Interviewer: The target is a MafI family immunity protein from Flavobacteriaceae, possibly just one domain of it: MSTHFKKHIDKELIFKELCQLLKPKLTSVENTMEYVNIGECGLALEFISDWCTDEEPPITLTTHEVLKIKEVSQLVNKNDLWIELLPILDDSEFTVFPKEQLKNVHSYLKRELINNPTRKEWISKTHMTIEEINSIE

The starting nanobody, numbered sequentially along its chain, is: EVQLQASGGGLVQPGGSLRLSCAASGITISTYFMSWYRQAPGKQREVVATISRSGSIAYQDSVEGRFTISRDMAKNTVYLQMNSLKPEDTAVYFCNAIGASKSNYNYWGQGTQVTVSS

Designer: Nothing here is measured; all structures and effects on binding are model predictions.

Interviewer: Is predicted binding worse or better with A to P at position 100?

Designer: Better, so the change is kept. In the binder's CDR3, A100 rests against the target's D50, W51 and D54. Proline trades D54 for F47 and adds a backbone hydrogen bond to W51. The binder's N104 also reaches both aromatics, while its Y105 leaves W51. Proline's nonpolar ring probably suits this aromatic patch and may steady the loop.

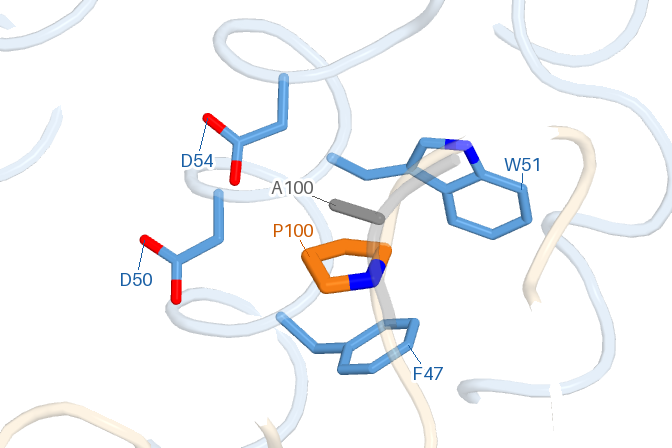
A to P at position 100, with the old side chain gray, the new one orange, and the target's F47, D50, W51 and D54 blue. Only one of the repeated predictions is pictured each time, with dashes for its possible hydrogen bonds; some don't hold up in repeat predictions, and the text doesn't count them.

Interviewer: Would a mutant with R to S at 53 and P to A at 100 be preferred over the best design so far?

Designer: No, it is predicted to bind far worse. In CDR2, R53 forms salt bridges with the target's D50 and D54, whereas serine offers only a hydrogen bond to D50. Alanine keeps the bond to W51 but loses the target's F47. Either loss could contribute.

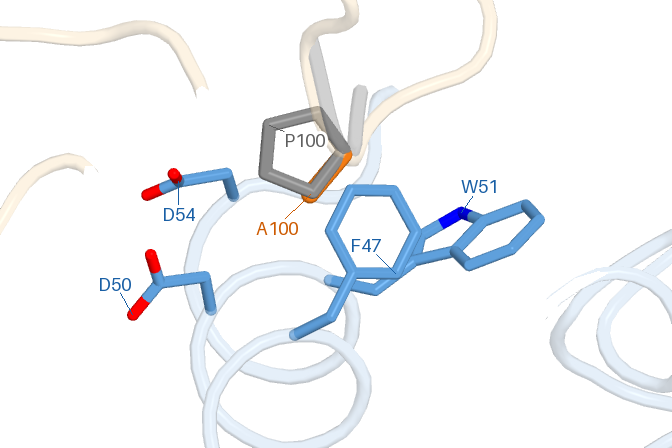
P to A at position 100, beside the target's F47, D50, W51 and D54.

Interviewer: How would F to P at position 33 affect engagement?

Designer: It greatly weakens predicted engagement. F33, in CDR1, lies against the target's Y35, L43, E46 and F47. Proline retains only F47, and the binder shifts. This spot seems to need a large side chain.

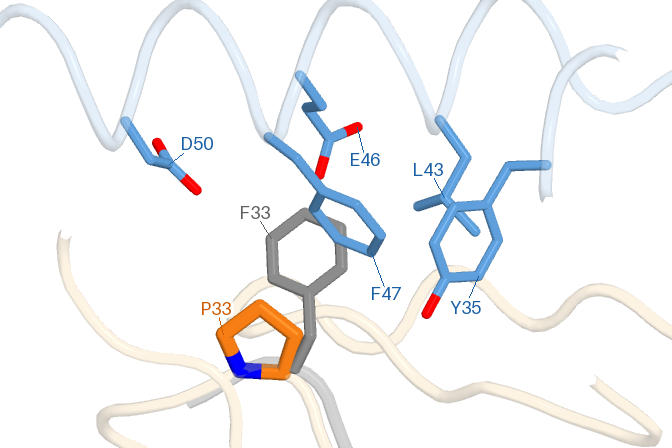
F to P at position 33, among the target's Y35, L43, E46, F47 and D50.

Interviewer: So if I introduce R to N at 53 and S to N at 54, does binding go down?

Designer: Yes, it is predicted to drop sharply, and the model cannot place the binder reliably. Asparagine cannot replace R53's salt bridges, and it may fit poorly where S54 hydrogen-bonds to the target's E46. The two effects cannot be separated.

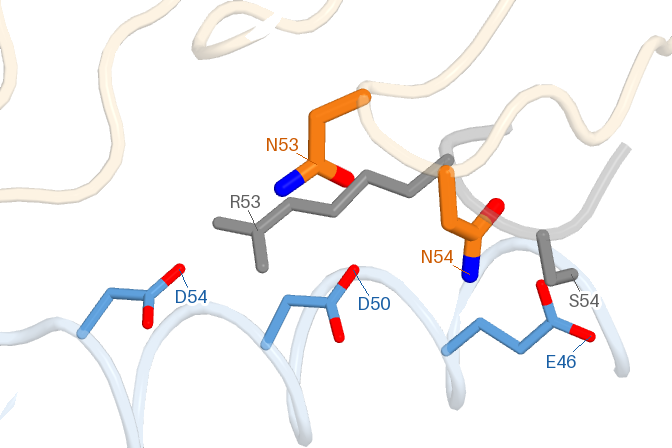
R to N at 53 and S to N at 54, near the target's E46, D50 and D54.

Interviewer: Is binding expected to be worse or better with S to P at position 103?

Designer: Far worse, with no dependable arrangement of the complex. S103 only grazes the target's E55, so contacts don't explain it. Proline may force an unsuitable bend in CDR3.

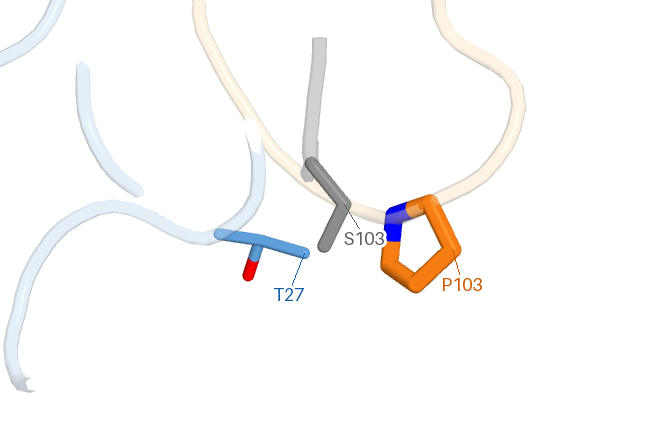
S to P at position 103, near the target's T27.

Interviewer: Would T to K at 50 together with P to R at 100 be preferred?

Designer: No, the best design so far is predicted to bind much better, and the mutant's placement is uncertain. The binder's T50 sits against the target's Y35 and L43, and P100 against the aromatic patch. Long, charged side chains may suit either spot poorly, even on an acidic target.

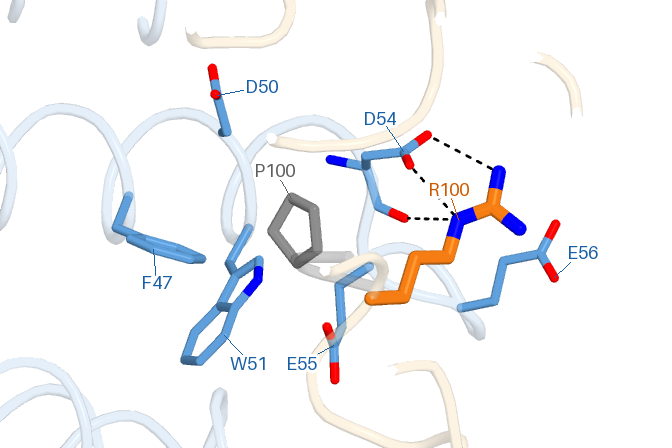
P to R at position 100, with the target's F47, D50, W51, D54, E55 and E56.

Interviewer: What would K to L at position 102 do to engagement?

Designer: It weakens it greatly in the prediction, leaving no trustworthy binding position. K102, in CDR3, just brushes the target's E55 and E56. Leucine may forfeit an attraction to that acidic loop, though such light contact hardly explains the size of the loss.

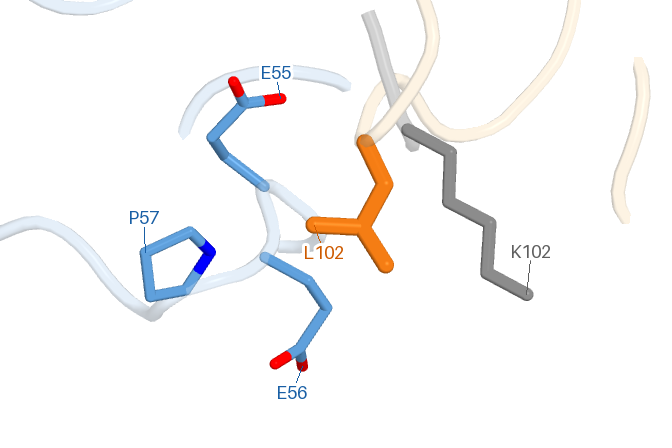
K to L at position 102, beside the target's E55, E56 and P57.

Interviewer: If I introduce G to P at 99 and N to V at 104, does binding drop?

Designer: Yes, the predicted drop is large. Position 99 skims the target's F47 either way, but valine loses N104's contacts with F47 and W51. The binder's F33 also leaves the target's Y35, and P100 leaves F47. Either change might distort CDR3.

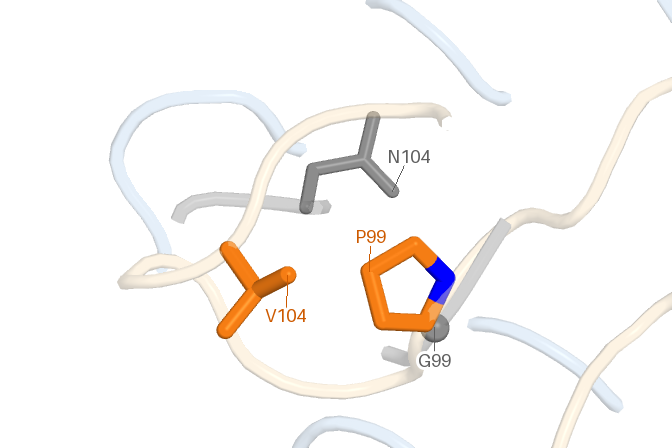
G to P at 99 and N to V at 104, with the old binder laid onto the new pose and no target residue close enough to draw.

Interviewer: Is binding worse or better with S to H at 52 and I to Y at 98?

Designer: Far worse by prediction, and the binder has no convincing placement. Its S52 normally hydrogen-bonds to the target's E46, and its I98 leans on F47. Both replacements are bulkier, so crowding at either is plausible.

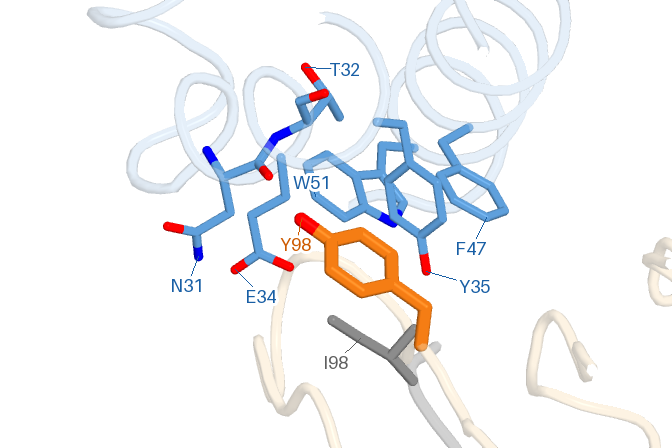
I to Y at position 98, among the target's N31, E34, Y35, F47 and W51.

Interviewer: Would a mutant with I to R at position 98 be preferred?

Designer: No, the two are predicted to bind about equally, so isoleucine stays. Arginine preserves the contact with the target's F47 and adds a salt bridge to E34, while the binder's N104 loses F47. A new salt bridge need not bring a net gain.

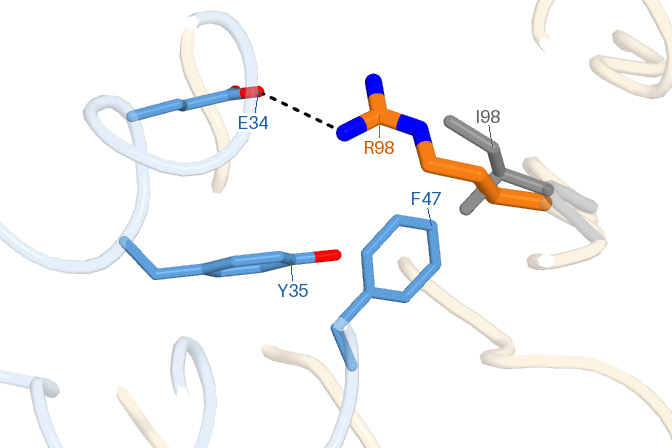
I to R at position 98, with the target's E34, Y35 and F47.

Interviewer: How would I to E at position 57 affect engagement?

Designer: Predicted engagement is essentially unchanged, and the change is dropped. Neither side chain at this CDR2 position touches the target consistently, which probably explains why the charge is tolerated.

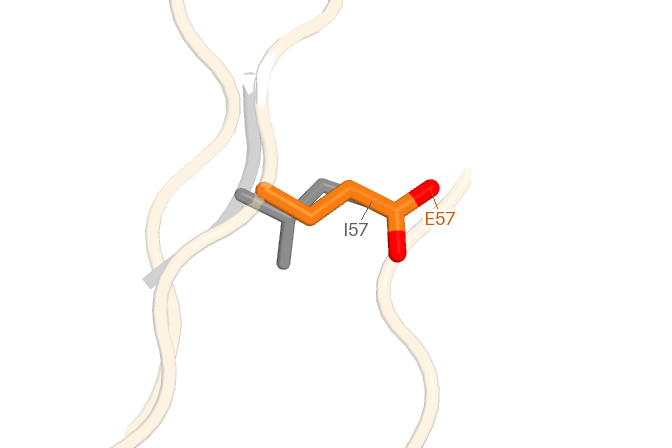
I to E at position 57, with no target residue close enough to draw.

Interviewer: So if I introduce A to G at position 58, does binding go down?

Designer: No, it is predicted to rise, and this becomes the best design so far. A58 presses against the target's E40 and L43. Glycine hardly meets them, but the binder's neighboring Y59 gains a backbone hydrogen bond to E40, while its N104 loses F47. Removing the methyl group may let the backbone approach more closely.

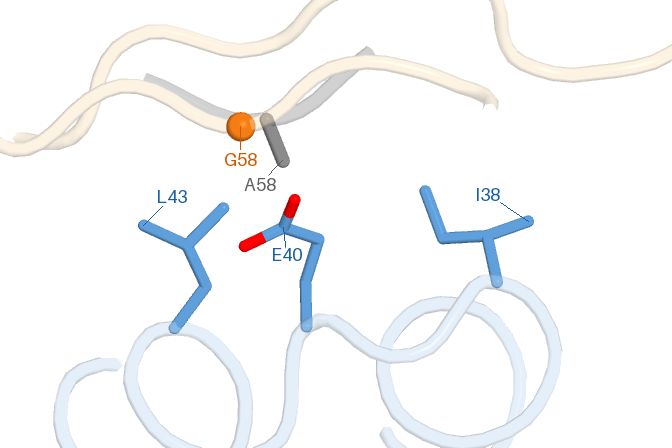
A to G at position 58, beside the target's I38, E40 and L43.

Interviewer: Is binding worse or better with G to T at position 58?

Designer: It is predicted to be far worse, and the model finds no reliable fit. Threonine's branched side chain probably needs more room than the target's E40 and L43 allow.

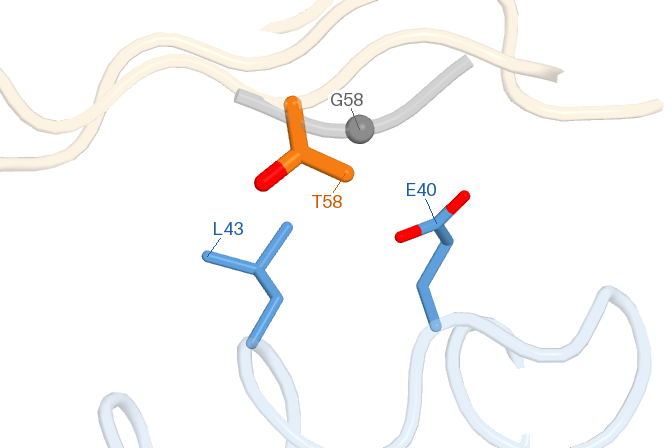
G to T at position 58, beside the target's E40 and L43.

Interviewer: Would T to R at 50 with S to D at 52 be preferred?

Designer: No, predicted binding is much poorer, and the binder's position is doubtful. Arginine may crowd the target's Y35 and L43, where threonine fits. Aspartate would put a negative charge where serine bonds to the target's E46. Either could be responsible.

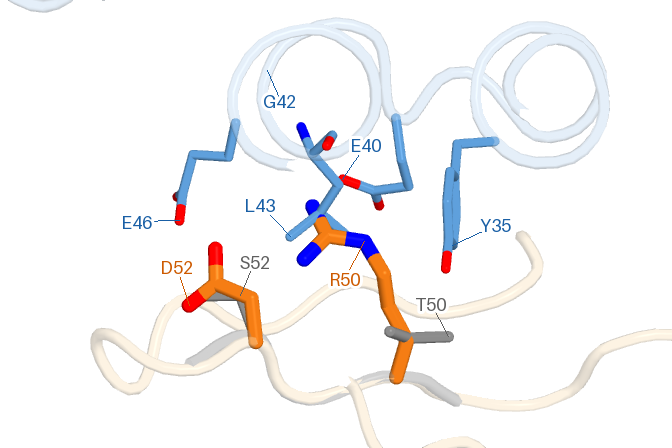
T to R at 50 and S to D at 52, laid onto the earlier design's pose near the target's Y35, E40, L43 and E46.

Interviewer: How would G to E at position 58 alter engagement?

Designer: It is predicted to weaken it greatly. Glutamate touches the target's E40 and L43, bringing two negative charges together. The binder's Y59 loses its bond to E40, although P100 makes a backbone bond to the target's W51. Given the alanine and threonine results, bulk probably matters alongside repulsion.

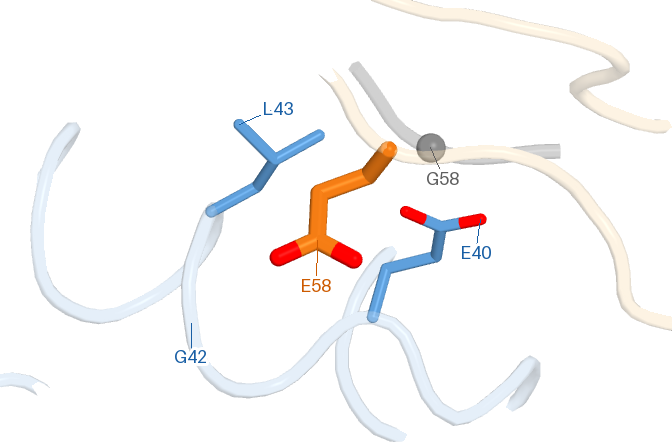
G to E at position 58, with the target's E40, G42 and L43.

Interviewer: If I introduce F to W at 33 and G to R at 99, does binding go down?

Designer: No, predicted binding improves, and both changes are kept. Tryptophan holds phenylalanine's contacts with the target's Y35, E46 and F47, extends to L43 and D50, and hydrogen-bonds to D50. R99 has no lasting contact, and the binder's S101 leaves the target's D54. The contacts point to the larger ring, but arginine could help through general attraction to this acidic surface, so neither gets sole credit.

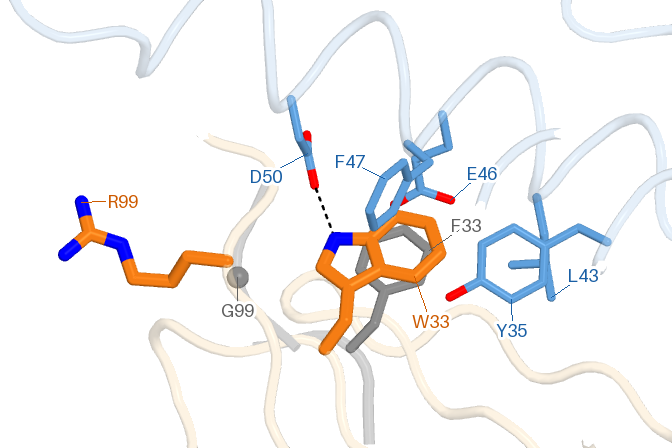
F to W at 33 and G to R at 99, with the target's Y35, L43, E46, F47 and D50.

Interviewer: Which design comes out best overall?

Designer: The one carrying W33, G58, R99 and P100. It is predicted to bind far better than the start, with a confidently modelled interface: EVQLQASGGGLVQPGGSLRLSCAASGITISTYWMSWYRQAPGKQREVVATISRSGSIGYQDSVEGRFTISRDMAKNTVYLQMNSLKPEDTAVYFCNAIRPSKSNYNYWGQGTQVTVSS

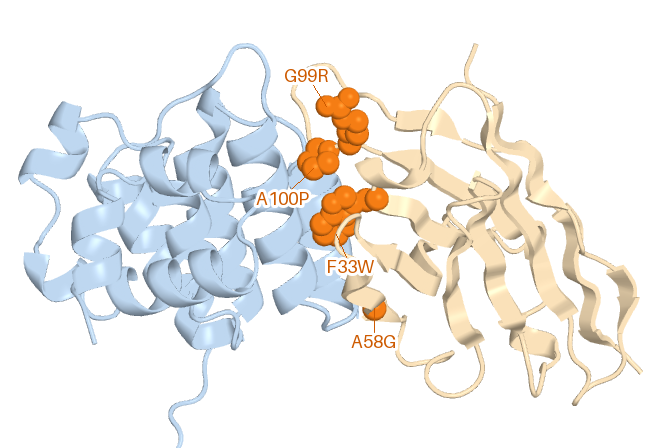
The final complex, with the target pale blue, the binder pale orange and side chains that differ from the start as orange spheres.

Interviewer: What does this target want from a binder?

Designer: The predictions favor nonpolar contact with its helical Y35, L43, F47 and W51, bordered by partners for its acidic residues. On the binder, that means a large aromatic at 33, proline at 100, compact threonine at 50, and isoleucine or arginine at 98.

Around these, the favored design has serines at 52, 54 and 56 bonding to the target's E46, R53 pairing with D50 and D54, and K102 pairing with E55. Its framework Y37 bonds to the target's E34, and glycine at 58 appears to let Y59's backbone reach E40. Several of these roles rest on contacts or paired changes alone.

The predictions argue against bulk or negative charge at binder position 58, proline at 33 or 103, and leucine at 102. Less certainly, they discourage long charged residues at 50, replacing the serines at 52 and 54, and giving up R53.